# Refining a nanobody against a cyanobacterial phosphatase domain protein

The target is a PPM-type phosphatase domain-containing protein from an unclassified member of the Cyanobacteriota.

Target sequence: MTLAFIYDLDGDRVRQTEASFAQSVDSAVILETINEMLNGNLTEGIEQALTKIQQRDADRYSFALGDLEGVIERNESDRIYIGIWEEDLH

Starting nanobody, numbered sequentially rather than by an antibody scheme: QVQLVESGGGLVQPGGSLRLSCAASGFTSSIINMGWYRQAPGKQRELVARFFTDGSARYADSVKGRFTISGDNAKNTVYLQMNSLKPEDTAVYYCNAKALSRINYGERDNYWGQGTQVTVSS

Here is the predicted structure of the unmutated complex.
């Protein structure tokens, strides 16, 4: 059983793999967090996906980007969840 | 109960085509992506292709240009179109789904189908 960590990032820490926001959180804050989790590689597709999810025009968006894979979704508690990990080629 | 059901395997001659399907059901958490792996006798299981809900895909180098993964997100179903098949494509093909863990936040759980045999032989 492994827990993901959300950390301050001084270079020796485990990469932040998830974040969760109340719906009332400013979109700019959410996008800045996603961009940091993507190592500065935020895309227009991901920005548009967040907008659709916030507007309830979509529930979930998953993607691969570089060596990362991720998901953005609205969960049952009406929060915005983001998970971003190194791609699992298994 | 979580279930992945593969279909479409079989025996085909070199240069032939097959289409595999995998339908997911019984998931209580979000499926992040679905894909296909294969395992030939005496070899480790290897990624073949992976499909994401944004429509993007990943492919093993050995199948690029010959195989195409696609999906129907409304049905939690993925397809693998396999063209220009070669004897080295002979393997058991397994459907895989990664889903968010309901028990361990930040983890992805893997689910596997039973496998379908693909045999490419004269």
């Amino acid at each position: 059983m492994t827990l993901a960590f959300i950390y301050d990032l001084d270079g020796d820490r485990v990469r932040q793999t998830e974040a969760s926001f109340a719906q009332s959180v400013d979109s700019a804050v959410i996008l800045e967090t996603i961009n940091e989790m993507l190592n500065g590689n935020l895309t227009e597709g991901i920005e548009q996906a967040l907008t659709k999810i916030q507007q309830r025009d979509a529930d979930r968006y998953s993607f691969a980007l570089g060596d990362l894979e991720g998901v953005i979704e609205r969960n049952e508690s009406d929060r915005i969840y983001i998970g971003i990990w190194e791609e699992d080629l298994h | 109960q979580v279930q992945l059901v593969e279909s479409g395997g079989g025996l085909v001659q070199p240069g032939g085509s097959l289409r595999l399907s995998c339908a997911a059901s019984g998931f209580t958490s979000s499926i992040i992506n679905m894909g296909w792996y294969r395992q030939a006798p005496g070899k480790q299981r290897e990624l073949v292709a992976r499909f994401f809900t944004d429509g993007s895909a990943r492919y093993a180098d050995s199948v690029k240009g010959r195989f195409t993964i696609s999906g129907d997100n409304a049905k939690n179903t993925v397809y693998l179109q396999m063209n220009s098949l070669k004897p080295e494509d002979t393997a058991v093909y397994y459907c895989n789904a990664k889903a968010l863990s309901r028990i361990n936040y930040g983890e992805r759980d893997n689910y596997w189908g039973q496998g379908t045999q693909v045999t490419v032989s004269s």

Every structure and binding outcome here is a computed prediction, and none has been measured experimentally.

## 1. K98R, E107H and R108M

What do these CDR3 replacements do to binding? They reduce it, by prediction.

The binder's R108 forms a salt bridge with the target's E69 and a hydrogen bond to the E86 backbone. Uncharged methionine keeps only the contact with target W85. R98 preserves the salt bridge to target D88, while position 107 has no lasting contact either way. Losing a positive charge beside this acidic patch is a plausible cost, though the pose also shifts.

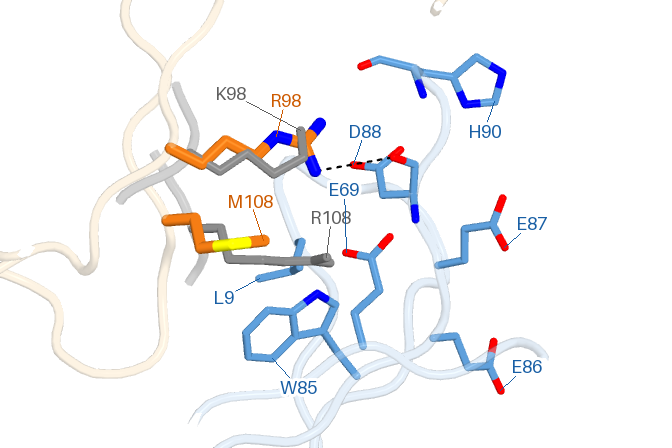
R108M and K98R near target E69, W85, E86 and D88, with old side chains in gray, new ones in orange and target residues in blue. Here and below, any dashes link polar atoms that lie close in one sampled model; the text goes by what most predictions agree on, which may be fewer bonds.

## 2. F52V, D54S and L100M

Do these replacements damage the interface? Yes, predicted binding suffers badly.

The variant cannot be placed on the target with confidence. In the reference, still the starting design, the binder's F52 covers target S62, F63, A64 and E69, D54 lies along Y61 to F63, and L100 rests on Y81 and W85. Valine is probably too small to replace the CDR2 ring, but its effect is not isolated.

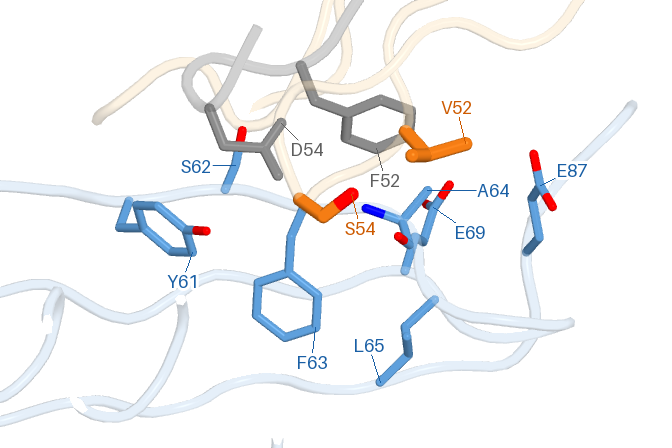
F52V and D54S laid onto the earlier pose, beside target Y61 to A64 and E69.

## 3. N33S

Would you expect N33S to loosen the binder's hold? It is predicted to tighten it, and this variant becomes the reference.

In CDR1, N33 only grazes the target's E69, and the smaller serine makes no lasting contact. The binder's R58 gains a salt bridge to E69 and a hydrogen bond to the target's L68 backbone, while R108 lets go of the E86 backbone. Trimming position 33 may give arginine better access to E69.

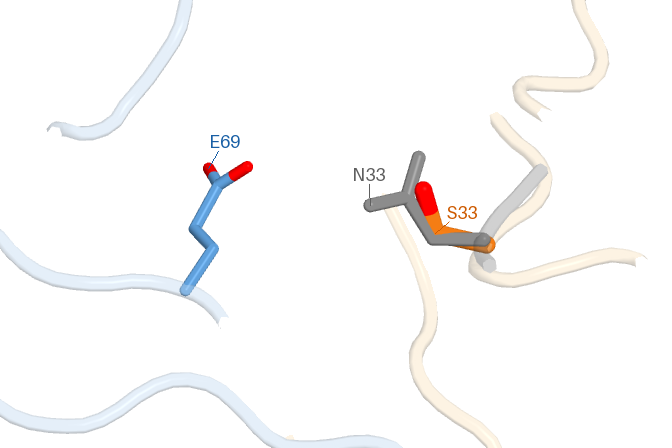
N33S beside target E69.

## 4. S56Y, R58K and Y105R

Could this set boost binding? No, it likely reduces it.

In CDR2, Y56 trades serine's hydrogen bond to the target's A64 backbone for packing. K58 keeps the salt bridge to target E87 but loses arginine's links to E69 and the G66 and L68 backbones. That fits lysine's single amino group reaching fewer partners than arginine's broad tip. Position 105 brushes target E18 either way, and the binder's K98 swaps target D88 for E69.

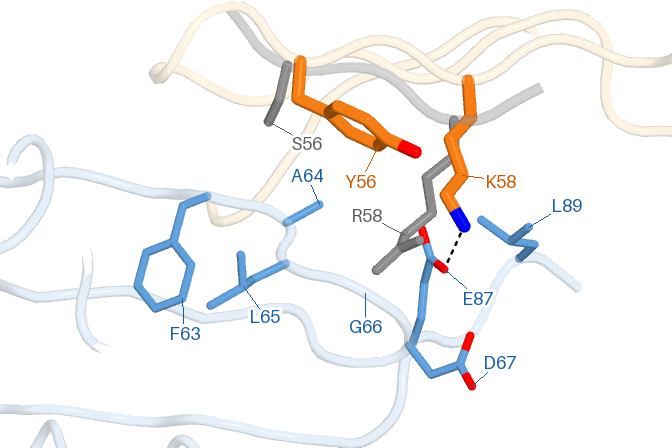
R58K and S56Y near target A64, G66 and E87.

## 5. D54S

Does the D54S variant show enhanced affinity over the reference? No, the modelled affinity is comparable, and the reference stays.

Serine keeps the contacts with target Y61 and F63 and the backbone-to-backbone hydrogen bond with S62, and its hydroxyl also reaches the S62 backbone. The charge appears dispensable here, which points suspicion in trial 2 toward the other replacements.

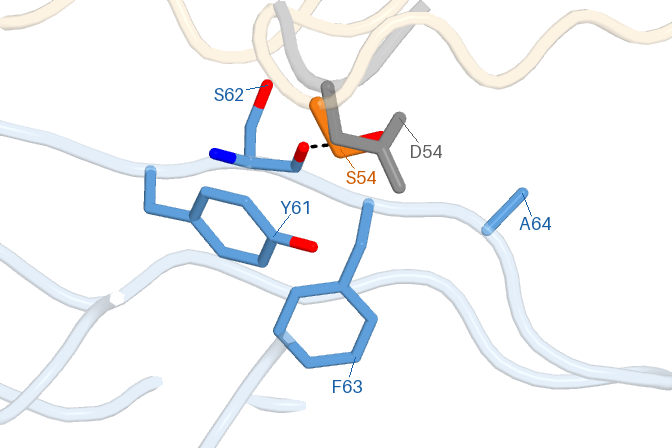
D54S along target Y61, S62 and F63.

## 6. I32H and T53N

How does binding respond to this pair? The prediction is a reduction.

Both new residues keep their backbone hydrogen bonds to the target's S62, but N53 loses threonine's bond to the S62 side chain. H32 leaves target V71, touches S62 and G70, and bonds to E69, while the binder's R58 loses its E69 salt bridge. Histidine may be competing for that glutamate, though either replacement could be responsible.

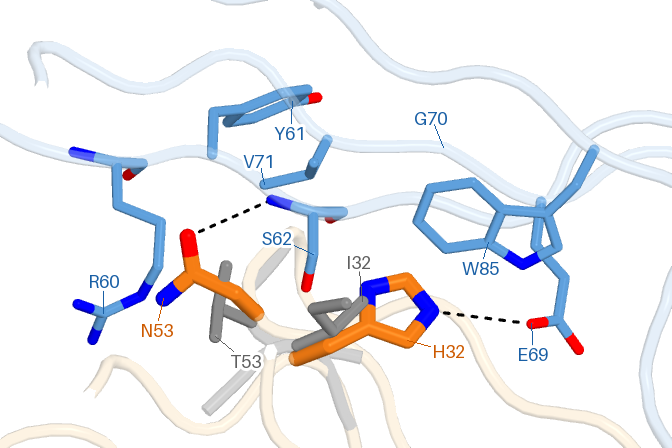
I32H and T53N around target S62, E69, V71 and W85.

## 7. I32Y and S101N

Do these replacements harm the interface? No, they likely benefit binding, and both enter the reference.

Y32 keeps isoleucine's backbone bond to target S62 and its contacts with V71 and W85, and also lies against S62. A broad ring plausibly suits this partly hydrophobic surface. Position 101 stays clear of the target, but its contribution cannot be separated.

Among other shifts, the binder's S29 bonds to target R60, and R102 pairs with target E73 despite nearing R60's like charge. The binder's R108 loses its salt bridge to E69.

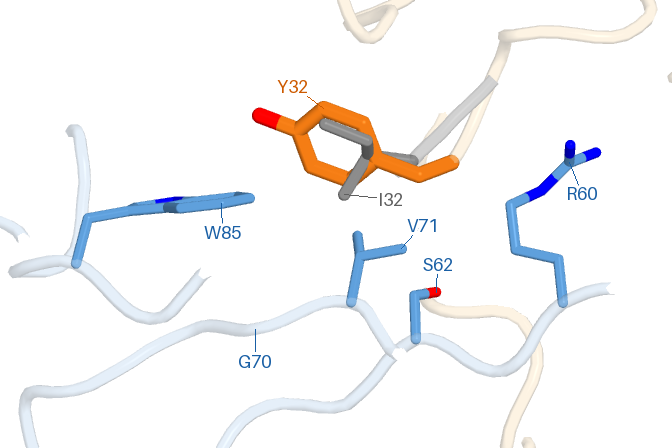
I32Y near target S62, V71 and W85.

## 8. Y105P and G106S

Should this CDR3 pair loosen the hold? No, the predicted hold is about the same, and neither replacement is kept.

Y105 touches the target's N75, whereas proline sits against Y81 and hydrogen-bonds to it through the backbone. S106 keeps glycine's backbone bond to target Q16 and now reaches E18 with its side chain. The loop seems to exchange contacts for others of similar value.

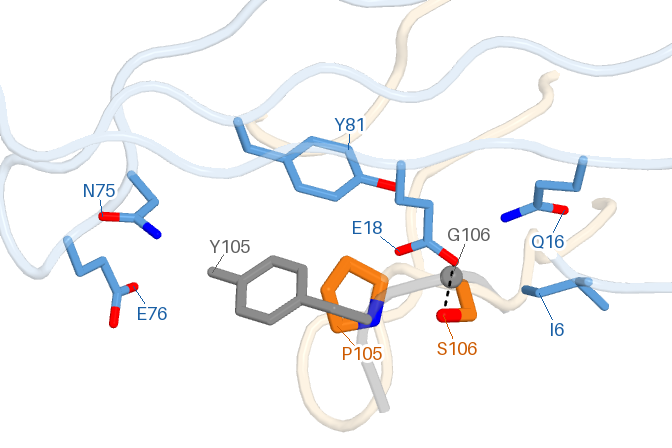
Y105P and G106S near target Q16, E18, N75 and Y81.

## 9. D54S and N110H

Could this pair strengthen binding? No, binding is expected to weaken.

The nanobody adopts a different pose, in which S54 leaves the target's Y61 to F63 stretch and only skims G66. Position 110 in CDR3 has no lasting contact before or after. D54S alone was tolerated on an earlier reference, and the contacts do not explain this rearrangement.

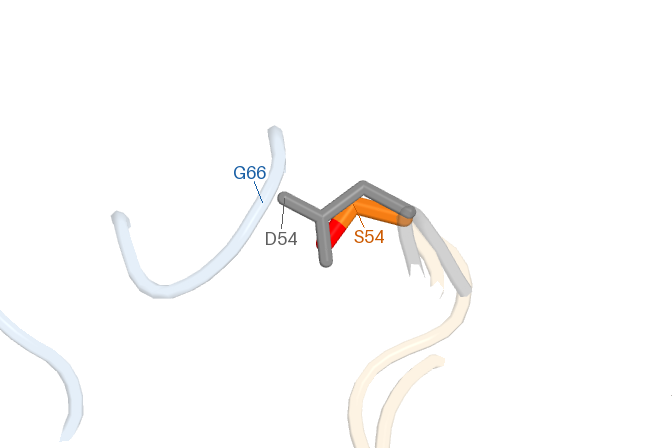
D54S near target G66, with the old binder laid onto the new pose.

## 10. Y32T, T53H and R108F

Does this variant have higher affinity than the reference? No, its predicted affinity is greatly diminished.

T32 still touches target V71 but no longer reaches W85. H53 keeps the hydrogen bonds to target S62 and adds bulk against R60, Y61 and S62. F108 contacts target W85 and H90 but gives up arginine's bond to Q16. The binder also loses K98's salt bridge to target D88 and Y37's contact with H90. The added packing apparently cannot offset these scattered losses.

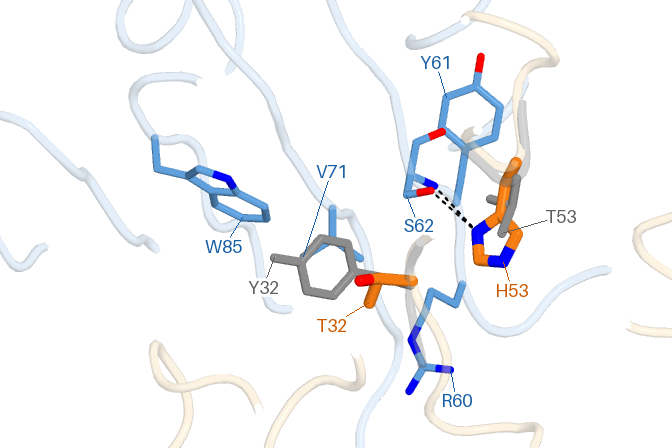
T53H and Y32T near target R60, Y61, S62, V71 and W85.

## 11. F52I, S56I and L100W

What is the outcome for binding here? A large predicted reduction.

No reliable pose emerges, so only the old contacts offer clues. Isoleucine removes F52's ring from the target's S62 to A64 stretch, and at position 56 it removes the hydroxyl that bonds to the A64 backbone. Tryptophan may be too bulky for leucine's place among target V71, E73 and Y81.

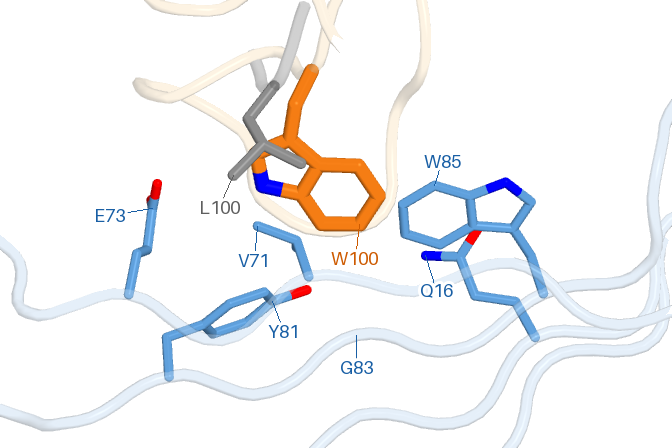
L100W near target V71, E73, Y81 and W85.

## 12. S29D, Y105P and N110H

Does this combination damage the interface? No, binding likely improves, and all three replacements join the reference.

D29 keeps the backbone bond to the target's R60, whose positive charge may favor an acidic neighbor, although no salt bridge appears. P105 again moves the contact from target N75 to Y81, and H110 lightly touches D88.

The framework also engages further, with the binder's Y37 bonding to the target's D88 backbone and Q44 meeting H90. The binder's Y32 leaves target W85 and bonds to E69. Y105P and N110H each appeared in earlier variants that brought no gain, so the credit belongs to the combination.

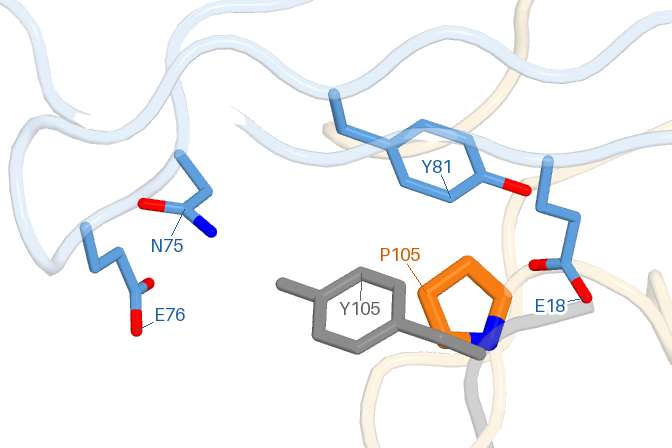
Y105P near target N75 and Y81.

## 13. D54N

Would you expect D54N to loosen the hold? Yes, it loosens in the model, so aspartate stays.

Asparagine retains the contacts with target Y61, S62 and F63 and even adds a hydrogen bond to Y61. Farther away, the binder's R45 and G106 lose bonds to target H90 and W85, while H110 gains one to D88. Local contacts do not explain the decline, and charge alone is doubtful because neutral serine was tolerated in trial 5.

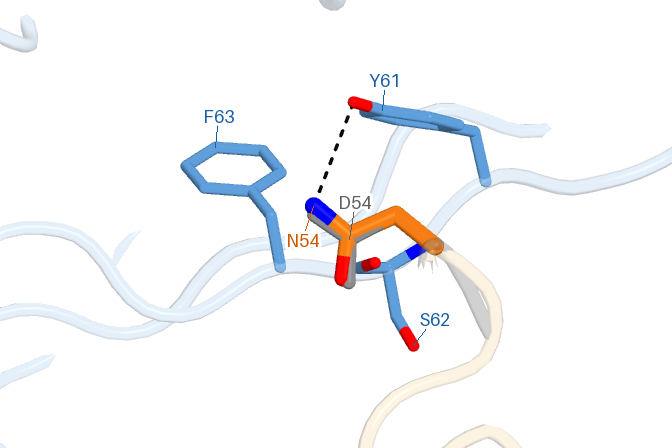
D54N beside target Y61, S62 and F63.

## 14. G106S

Could G106S boost binding? No, it likely lowers it.

The backbone of G106 bonds to the target's E18 and W85, whereas that of serine bonds to Q16 instead. Glycine's flexibility and lack of a side chain may suit this CDR3 conformation. The level result in trial 8 came with Y105P changing too, which could have masked a cost.

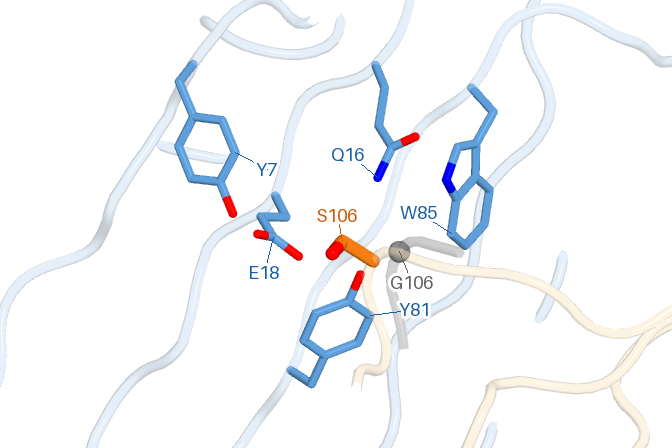
G106S near target Q16, E18 and W85.

## 15. F52P, R58P and L100D

Does this variant show enhanced affinity? No, the computed affinity is far lower.

The binder has no dependable placement. The prolines remove F52's aromatic surface and R58's salt bridges to target E69 and E87, and may distort the backbone around CDR2. D100 would put a negative charge beside the target's E73, where leucine nestles among V71, Y81 and W85. Any of these could contribute.

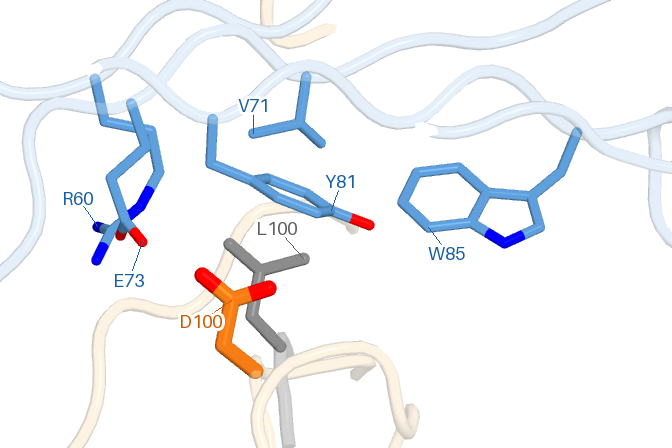
L100D laid onto the earlier pose, near target V71, E73, Y81 and W85.

## 16. D54S, R58K and G106S

Where does this set leave binding? Weaker, according to the prediction.

S54 holds on to target Y61, S62 and F63 much as in trial 5. K58 reaches target A64, G66 and E87 but loses L68 and E69. S106 bonds to target Q16 and E18 but not W85. The framework's Q44 and R45 also lose contacts with target H90. G106S was unfavorable alone and could account for some of the decline.

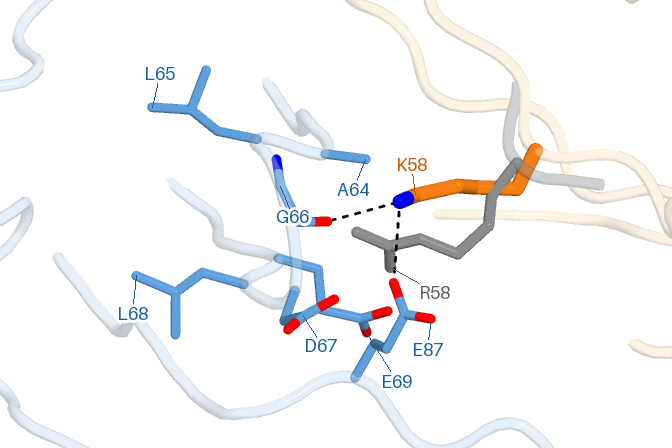
R58K near target A64, G66, L68, E69 and E87.

## 17. R58K and G106S

Does this pair damage the interface? Yes, binding likely suffers.

K58 again keeps target G66 and E87 while missing L68 and E69, and the backbone of S106 bonds to Q16 in place of E18 and W85. Framework contacts with target D88 and H90 also fall away. With D54 intact, the decline clearly does not require D54S, though lysine's own share remains uncertain.

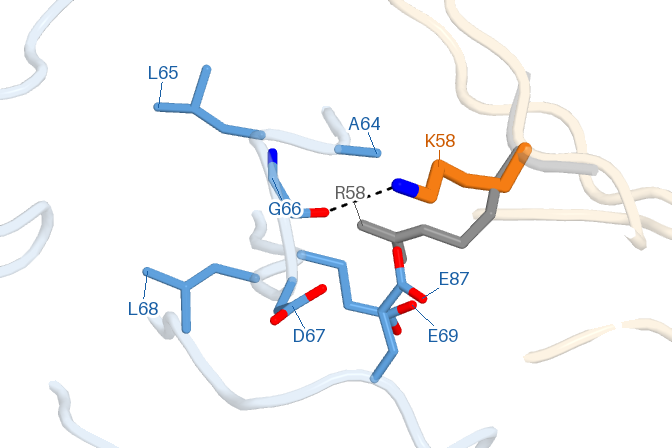
R58K among target G66, L68, E69 and E87.

## What the target wants from a binder

The best design is the variant from trial 12, carrying S29D, I32Y, N33S, S101N, Y105P and N110H. It is predicted to bind far better than the start, with moderate confidence in the modelled interface.

Final sequence: QVQLVESGGGLVQPGGSLRLSCAASGFTDSIYSMGWYRQAPGKQRELVARFFTDGSARYADSVKGRFTISGDNAKNTVYLQMNSLKPEDTAVYYCNAKALNRINPGERDHYWGQGTQVTVSS

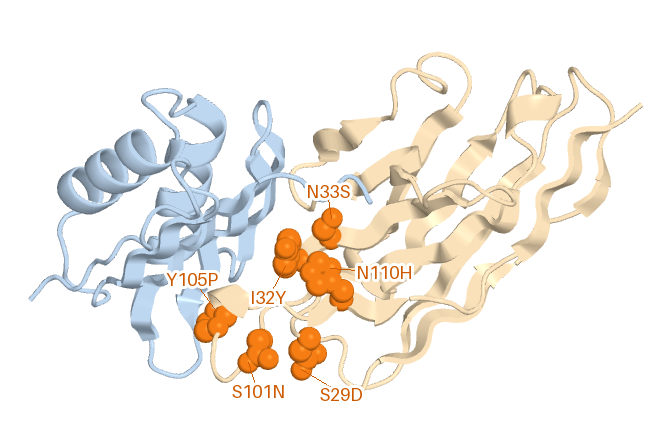
The final complex, with the target in pale blue, the binder in pale orange and the side chains that differ from the start as orange spheres.

Along the target's R60 to A64 strand, the predictions favor backbone hydrogen bonds from binder positions 29, 31, 32, 53 and 54. They also favor aromatic rings at 32 and 52, a small hydroxyl-bearing threonine at 53, and aspartate over asparagine at 54.

The target's acidic E69, E87 and D88 suit the positive charges of the binder's R58, K98 and R108, with a small serine at 33 apparently leaving room. The surface around target V71, Y81 and W85 suits leucine at 100, proline at 105 and glycine at 106. Framework residues Y37, Q44, R45 and L47 hold the target's D88 to H90 tail.

The predictions argue against adding a side chain at 106, shortening R58 to lysine, removing the charge at 108, or replacing F52 and L100. Only the first was tested alone, and F52 and L100 always changed together, so the other warnings rest on combined replacements.